The target is a bacterial toxin, or possibly one domain of it.

Target sequence: MKFEYDQAKSEANVVKHGISLEEAKVLWSMPESVEIKARSIGEERLMIINRLEGKFYSCVFTRRGEAVRLISFRRSRKYEEELFYGKIRKSQIH

Starting nanobody (VHH), numbered sequentially along the chain: QVQLQESGGGLVQAGGSLRLSCAASGSTLKLLTAGWYRQAPGKQREFVAISLPSRTFRAGSVKGRFTISRDNAKNTVYLQMNSLEPEDTAVYYCNVLAEQYMYWGQGTQVTVSA

This is the structural model for those sequences.
């Protein structure tokens, strides 16, 4: 798997959210991250969600061949946390 | 290319301590995300501790007992494990996210006896 992102967007992400797109890669190292479709116009966007120390983080990305292009990385919204819990509950047959 | 060398695993009695090391070559850890993960037999890999450039995170089960740190001069990431318990028994993996790629170490066994 190969990661890529626009450096200017990563810098903007730091200004807006206090974290860089480089740091979003951690969600792919973590077990049981949840992927969902995100709203998009044109190229399909995906979102990967997991928790770190009880706080949820979301990264929006696209797939381009063998590459993953990172778009944004931030604290999850409540709706995204609920989707994470919904996916986990289904896997537990509940 | 980044290459990882893990060390510091072994057998220890409950209540004991170990320090794991992960030396990275081919890139600097100063600007990288690095972390420790573990997998016990028959279980899924779980996150233990992560060091981002901006901050660190630890799993709730190891908070207060394990500490991740870096030595940028040696390009090495450490996991100090104190007050070890039998349930900490697992293979521990170093993970480094460098440039465009993700790298995993070979794993080092930690066994905690009662």
């Amino acid at each position: 798997m190969k990661f890529e992102y626009d450096q200017a967007k990563s810098e903007a992400n730091v200004v807006k959210h206090g974290i860089s797109l480089e740091e979003a890669k951690v969600l792919w190292s973590m077990p049981e991250s949840v992927e969902i479709k995100a709203r998009s116009i044109g190229e399909e966007r995906l979102m990967i969600i997991n928790r770190l120390e009880g706080k949820f983080y979301s990264c929006v990305f696209t797939r381009r061949g063998e590459a993953v292009r990172l778009i944004s990385f931030r604290r999850s919204r409540k709706y995204e946390e609920e989707l994470f819990y919904g996916k986990i509950r289904k896997s537990q047959i509940h | 290319q980044v290459q990882l060398q893990e060390s510091g695993g072994g057998l220890v009695q409950a209540g004991g301590s170990l320090r794991l090391s992960c030396a990275a070559s081919g890139s600097t850890l100063k600007l990288l995300t690095a972390g420790w993960y573990r997998q016990a037999p028959g279980k899924q890999r779980e996150f233990v501790a992560i060091s981002l450039p901006s901050r660190t995170f630890r799993a709730g089960s190891v908070k207060g007992r394990f500490t991740i740190s870096r030595d940028n001069a040696k390009n090495t990431v450490y996991l100090q494990m104190n007050s070890l318990e039998p349930e900490d028994t697992a293979v521990y993996y170093c993970n480094v996210l460098a440039e465009q790629y993700m790298y995993w170490g070979q794993g080092t066994q930690v066994t905690v006896s009662a």

All structures and effects on binding described here are computed, not measured.

## Mutant 1: M102Q

In the starting design, which is the first baseline, M102 of the binder's CDR3 rests against target residues F3, W28 and S29. Its replacement by glutamine is expected to hurt. Q102 keeps only S29, while the binder's N95 and W104 both lose contact with that serine. A polar amide is probably a poor substitute for methionine when it must cover the aromatic F3 and W28.

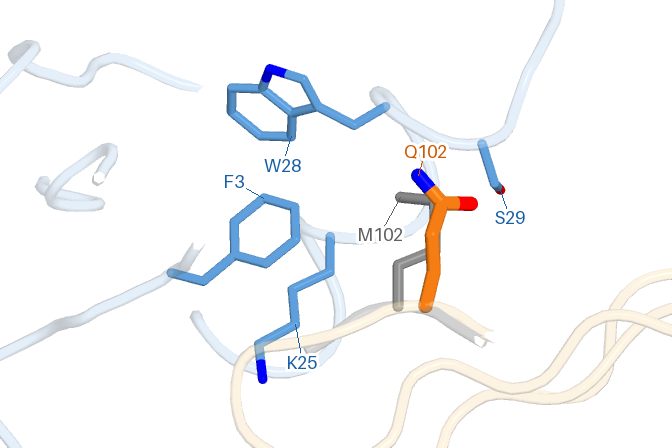
M102Q with target residues F3, K25, W28 and S29; the old side chain is gray, the new one orange and the target's residues blue. Dashes in these pictures mark polar contacts in a single prediction; only those that persist from model to model count as bonds in the text.

## Mutant 2: Q100R

The binder's Q100, also in CDR3, lies against the target's K2 and pairs with its F3 through a backbone hydrogen bond. With arginine here, the modelled interface deteriorates. Both interactions survive, but a positive charge now sits close to K2, and repulsion is a likely cost. The binder's Y37 and N95 also lose their respective contacts with target P31 and S29.

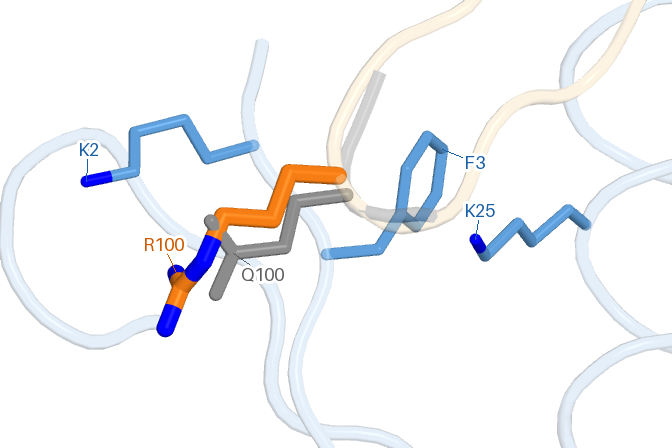
Q100R with target residues K2, F3 and K25.

## Mutant 3: I50F

I50, in the binder's CDR2, meets the hydrophobic V26 and M30 of the target. Exchanging it for phenylalanine is expected to hurt badly. The complex can no longer be modelled reliably, so there are no new contacts to interpret. The rigid ring may not fit a space that suits a compact, branched side chain.

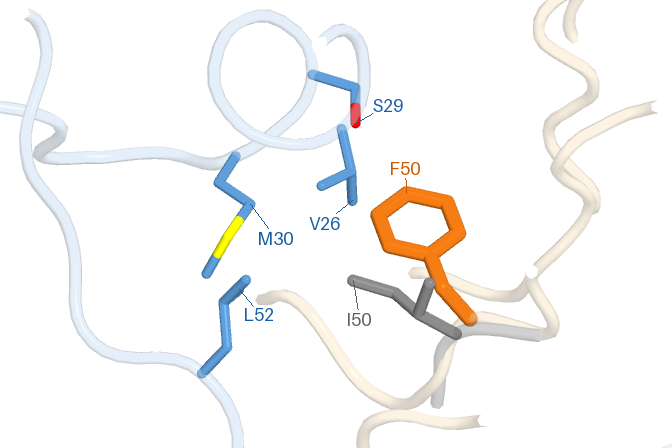
I50F with target residues V26, S29, M30 and L52.

## Mutant 4: R58Y

The CDR2 residue R58 hydrogen-bonds through its backbone to the target's E53. When it becomes tyrosine, the modelled interface improves, and this mutant becomes the baseline. The backbone bond persists, the binder's framework K63 gains a salt bridge to E53, and its F47 reaches target L52. The benefit therefore seems indirect, perhaps because the ring settles the neighbouring residues in a better position.

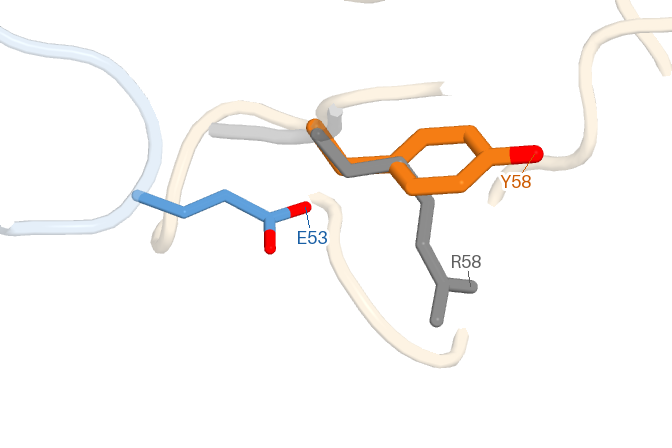
R58Y with target residue E53.

## Mutant 5: L31I/E99G

This mutant changes L31 in CDR1, which has no lasting contact with the target, and E99 in CDR3, whose backbone bonds to target K25. The pair is expected to help and is carried forward. I31 remains uninvolved, and G99 keeps the bond. The binder's Y37 gains a hydrogen bond to target S29, Q100 gains one to the backbone of target F3, and Y101 reaches target M1, although L97 slips off target V26. Glycine may let CDR3 settle more closely, but neither replacement is tested alone.

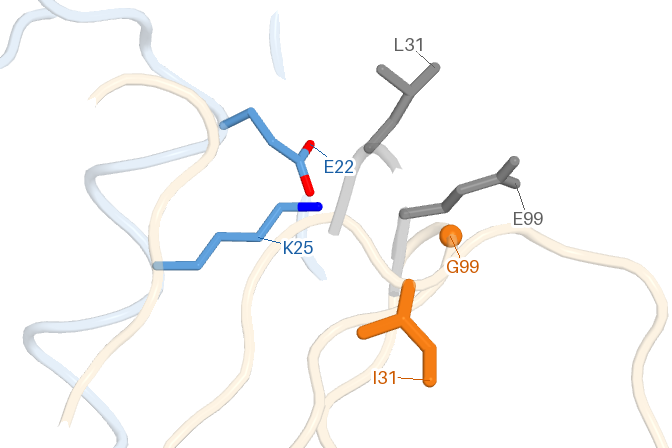
E99G and L31I with target residues E22 and K25.

## Mutant 6: Y58N/Y101A

Both replacements remove a binder tyrosine: Y58, whose backbone bonds to target E53, and Y101, which covers target M1 and K2. The modelled interface deteriorates sharply. N58 retains the backbone bond, but A101 only grazes M1. The binder also loses the K63 salt bridge and the hydrogen bonds from Y37 to target S29 and from R55 to the backbone of target G18. Uncovering the target's N-terminus plausibly contributes, though the two effects cannot be separated.

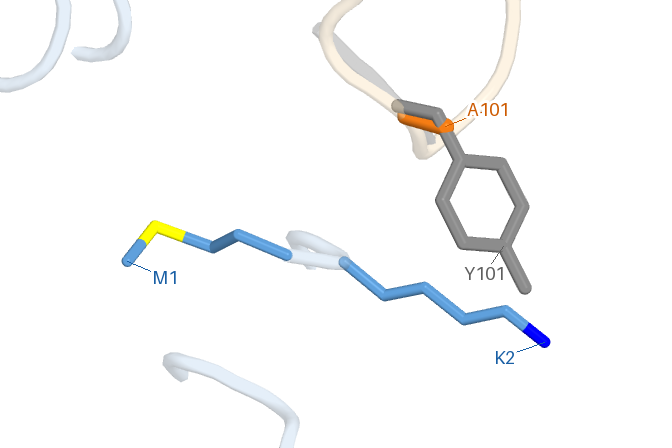
Y101A with target residues M1 and K2.

## Mutant 7: I50W

Tryptophan takes the place of the binder's I50, which sits against target V26 and M30. This is expected to hurt severely. W50 touches both residues and extends to the target's L52, but the binder's own L52 leaves V26, and its S54 loses a backbone hydrogen bond to target E23. The indole appears to gain its extra reach by displacing the rest of CDR2.

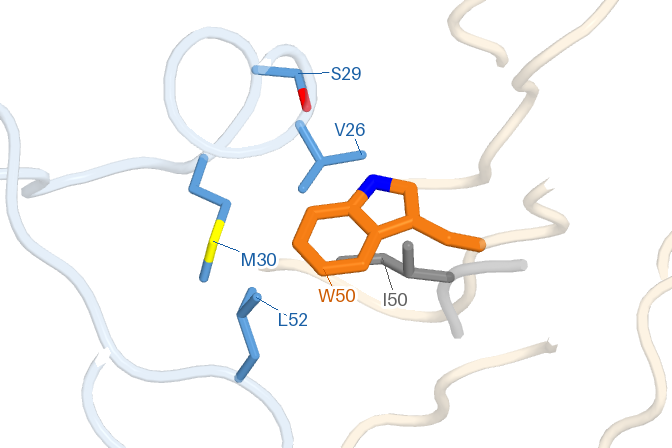
I50W with target residues V26, S29, M30 and L52.

## Mutant 8: P53R/Y101I

In the baseline, P53 of CDR2 leans on target E23, and Y101 of CDR3 covers target M1 and K2. With arginine and isoleucine in their places, the modelled interface deteriorates greatly, and no dependable binding geometry emerges. Losing proline's constraint on the loop could be responsible, as could losing the aromatic ring, or both.

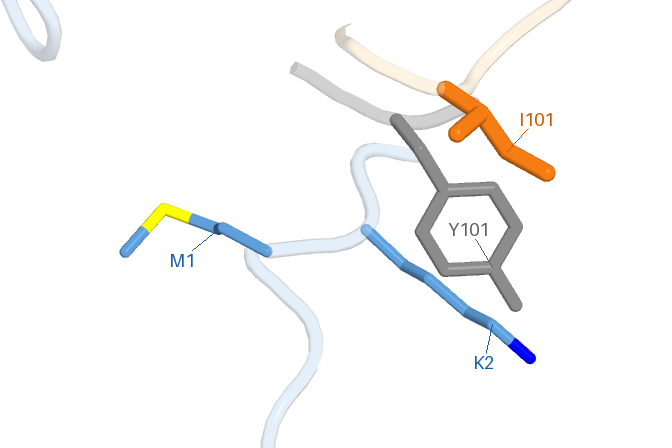
Y101I with target residues M1 and K2.

## Mutant 9: Y101T

Here the binder's Y101, which lies over target M1 and K2, is changed alone. Threonine is expected to hurt a great deal. It makes only glancing contact with either residue, and the neighbouring Q100 loses its side-on contact with K2. A short side chain probably cannot replace the broad face that a ring offers to these long target residues.

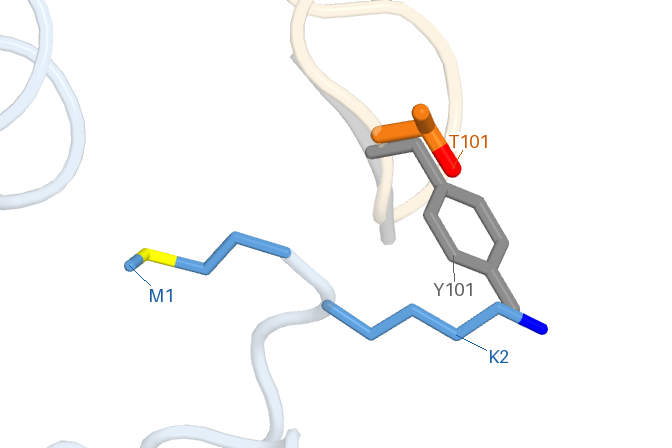
Y101T with target residues M1 and K2.

## Mutant 10: L97F

L97, in the binder's CDR3, touches only K25 of the target. The modelled interface improves with phenylalanine, giving a new baseline. F97 spans target F3, K25, V26 and S29, and the binder's T33 now meets V26 as well. The ring seems to fill space that leucine leaves open between the target's N-terminal strand and the adjacent helix.

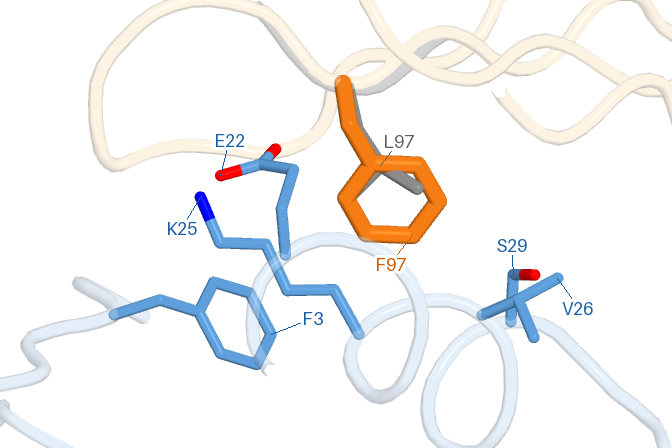
L97F with target residues F3, E22, K25, V26 and S29.

## Mutant 11: T33W/I50M

The binder's T33, in CDR1, and I50, in CDR2, both contact target V26, and I50 also meets target M30. Replacing them with tryptophan and methionine is expected to hurt heavily. The model gives no trustworthy arrangement of the two proteins. Crowding around V26 is a reasonable guess, but the damage cannot be assigned to either replacement.

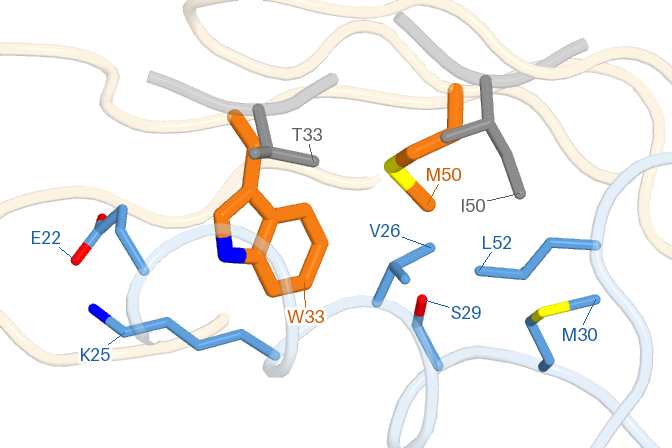
I50M and T33W with target residues E22, K25, V26, S29, M30 and L52.

## Mutant 12: T28S/M102Q

T28 in CDR1 has no persistent target contact, while the binder's M102 now rests on target W28 and S29. With serine and glutamine at these positions, the modelled interface holds roughly steady, and the baseline is retained. S28 stays out of contact, and Q102 only brushes target F3, W28 and S29. The binder's T33 loses target V26, and N95 loses its bond to S29. Either T28S compensates or M102 matters less in this background.

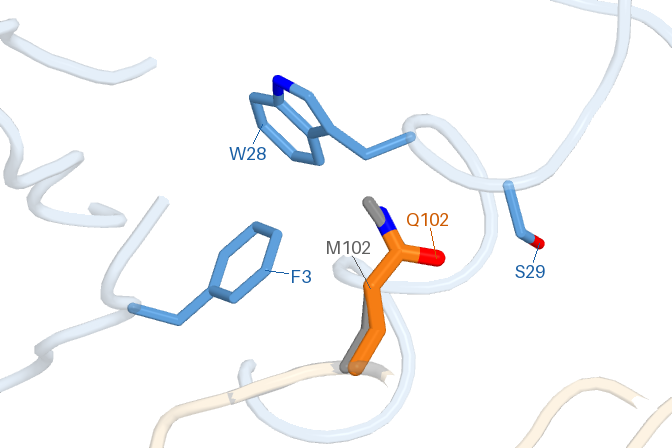
M102Q with target residues F3, W28 and S29.

## Mutant 13: F97Y/Q100E

Two CDR3 residues change together: F97, which spans target F3, K25, V26 and S29, and Q100, which lies against target K2 and bonds to the backbone of F3. The combination is expected to hurt. Y97 adds hydrogen bonds to K25 and S29, and E100 forms a salt bridge with K2. However, only the main-chain pairing remains between position 100 and F3, the binder's Y37 loses its bond to S29, and M102 leaves target W28. The new polar interactions may not repay these losses and the cost of shedding water, although neither replacement is isolated.

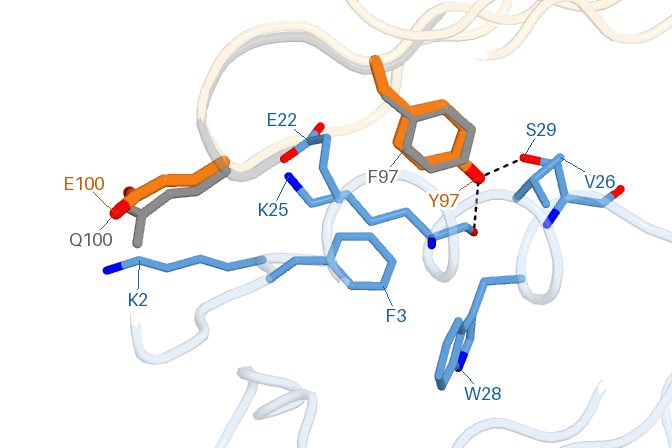
F97Y and Q100E with target residues K2, F3, E22, K25, V26, W28 and S29.

## Mutant 14: M102Q

The binder's M102, in contact with target W28 and S29, now becomes glutamine without an accompanying change. This is expected to make little difference, and methionine stays. Q102 again skims target F3, W28 and S29, with the same losses at binder T33 and N95, so T28S is not needed to explain the tolerance. The contrast with the first mutant may arise because the binder's F97 now covers F3, leaving less for position 102 to do.

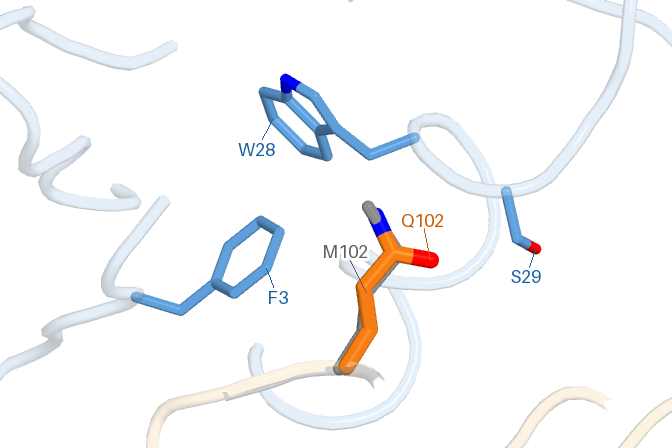
M102Q with target residues F3, W28 and S29.

## Mutant 15: I50R

Arginine is placed at the binder's I50, next to target V26 and M30. The modelled interface deteriorates by a wide margin. R50 keeps V26 and hydrogen-bonds to target S29 but gives up M30. The binder's T33 and L52 both leave V26, and Y37 leaves target P31, although F47 picks up M30. Like the aromatic residues tried here, arginine is probably too large, and it also brings a charge into a hydrophobic patch.

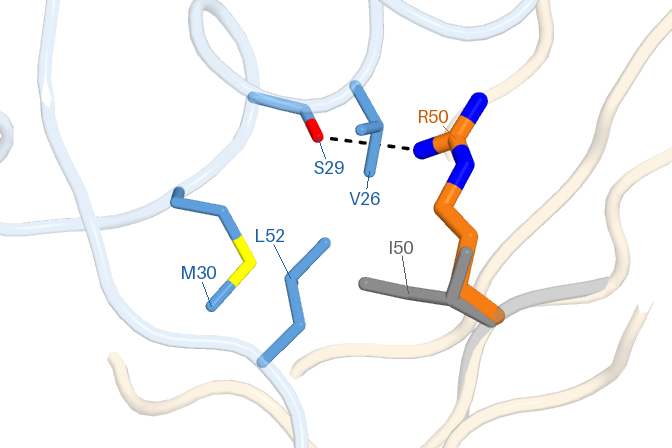
I50R with target residues V26, S29, M30 and L52.

## Mutant 16: Y101H

Histidine replaces the binder's Y101 over target M1 and K2. The modelled interface is essentially unchanged in quality, so the baseline keeps tyrosine. H101 loses M1 but stays against K2. Set beside the threonine result, this suggests that a flat ring against K2 is the important feature and that contact with M1 is dispensable.

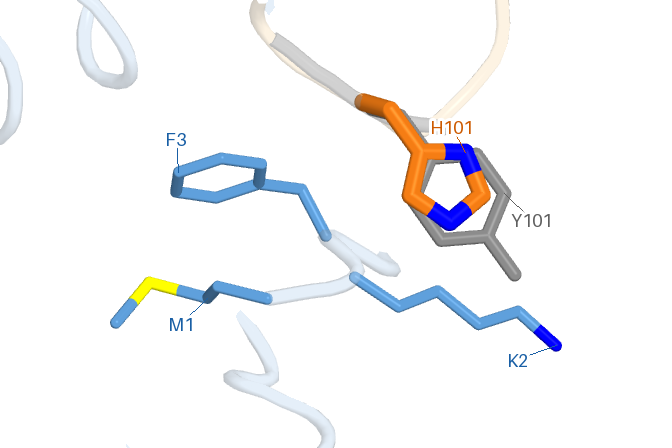
Y101H with target residues M1, K2 and F3.

## Mutant 17: L52R

The binder's L52, in CDR2, lies against target E23 and V26. An arginine here is expected to hurt. R52 keeps V26 and forms a salt bridge with E23, and the binder's R55 gains another with target E53. At the same time, binder T33, I50 and P53 lose their respective contacts with target V26, M30 and E23. Exposed charge pairs seem to be worth less than the close fit they disturb.

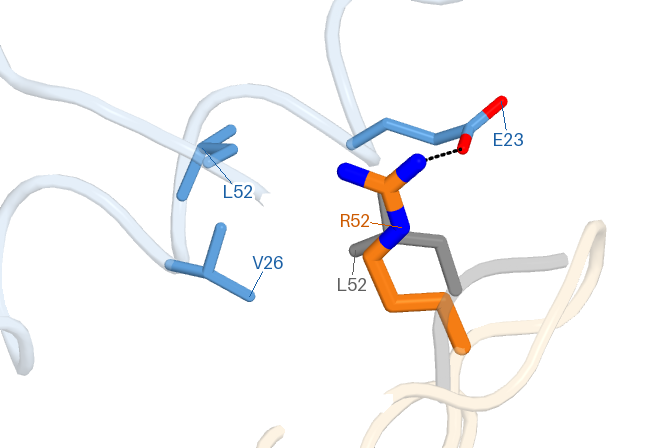
L52R with target residues E23, V26 and L52.

## Mutant 18: L32S

L32, in CDR1, touches the target's E22. Serine is expected neither to help nor to hurt appreciably, and it is not adopted. S32 maintains the contact and adds a hydrogen bond to E22. That bond may merely replace one made with water, or offset the smaller contact surface.

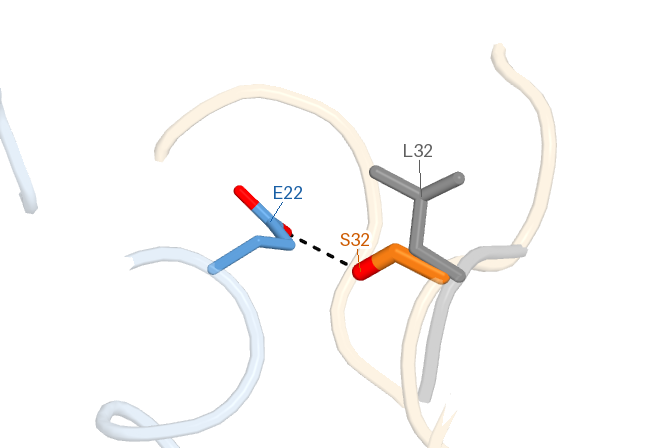
L32S with target residue E22.

## Mutant 19: Y58F

The binder's Y58, bonded through its backbone to target E53, loses its hydroxyl in this mutant. The modelled interface fares about as well as before, and tyrosine is kept. F58 makes the same backbone bond. The hydroxyl thus appears unnecessary, and the earlier gain probably comes from the ring or from removing arginine.

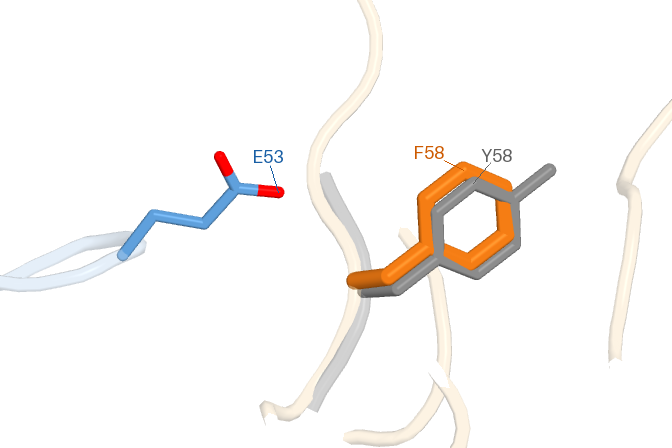
Y58F with target residue E53.

## The resulting design

The best design overall is that of mutant 10, carrying L31I/R58Y/L97F/E99G. Its interface is modelled with confidence and is greatly improved over the start.

Final sequence: QVQLQESGGGLVQAGGSLRLSCAASGSTLKILTAGWYRQAPGKQREFVAISLPSRTFYAGSVKGRFTISRDNAKNTVYLQMNSLEPEDTAVYYCNVFAGQYMYWGQGTQVTVSA

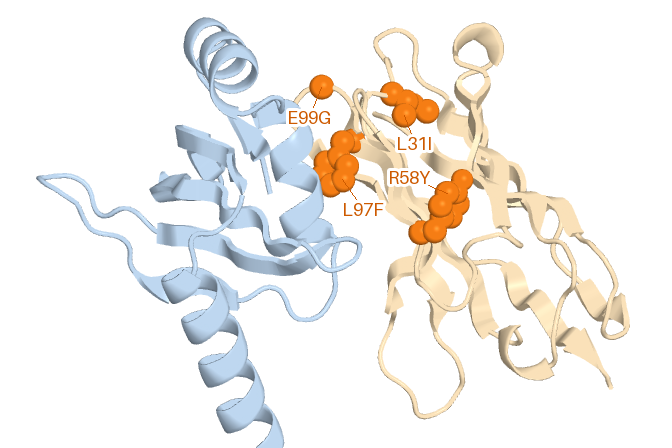
The whole final complex, with the target in pale blue, the binder in pale orange and the side chains that differ from the start as orange spheres.

## What the target asks of a binder

The predictions favor close, mainly hydrophobic coverage of the target surface around K25, V26, S29 and M30. On the binder, this means phenylalanine at 97, isoleucine at 50 and leucine at 52, with Y37, R45 and N95 hydrogen-bonding to target S29. Position 50 looks especially restrictive, as every mutant that alters it is expected to hurt badly.

At the target's N-terminus, the predictions favor backbone pairing between binder Q100 and target F3, and a ring at 101, either tyrosine or histidine, against target K2. Glycine at 99 is supported only together with I31. Near target E53, tyrosine and phenylalanine serve about equally at binder position 58. Position 32 tolerates serine, and position 102 tolerates glutamine in the later baseline that includes F97.

The replacements to avoid are bulky or charged residues at 50, short side chains at 101, and arginine at 52 or 100. Added salt bridges and hydrogen bonds do not in themselves improve the modelled interface, particularly when they cost existing close contacts.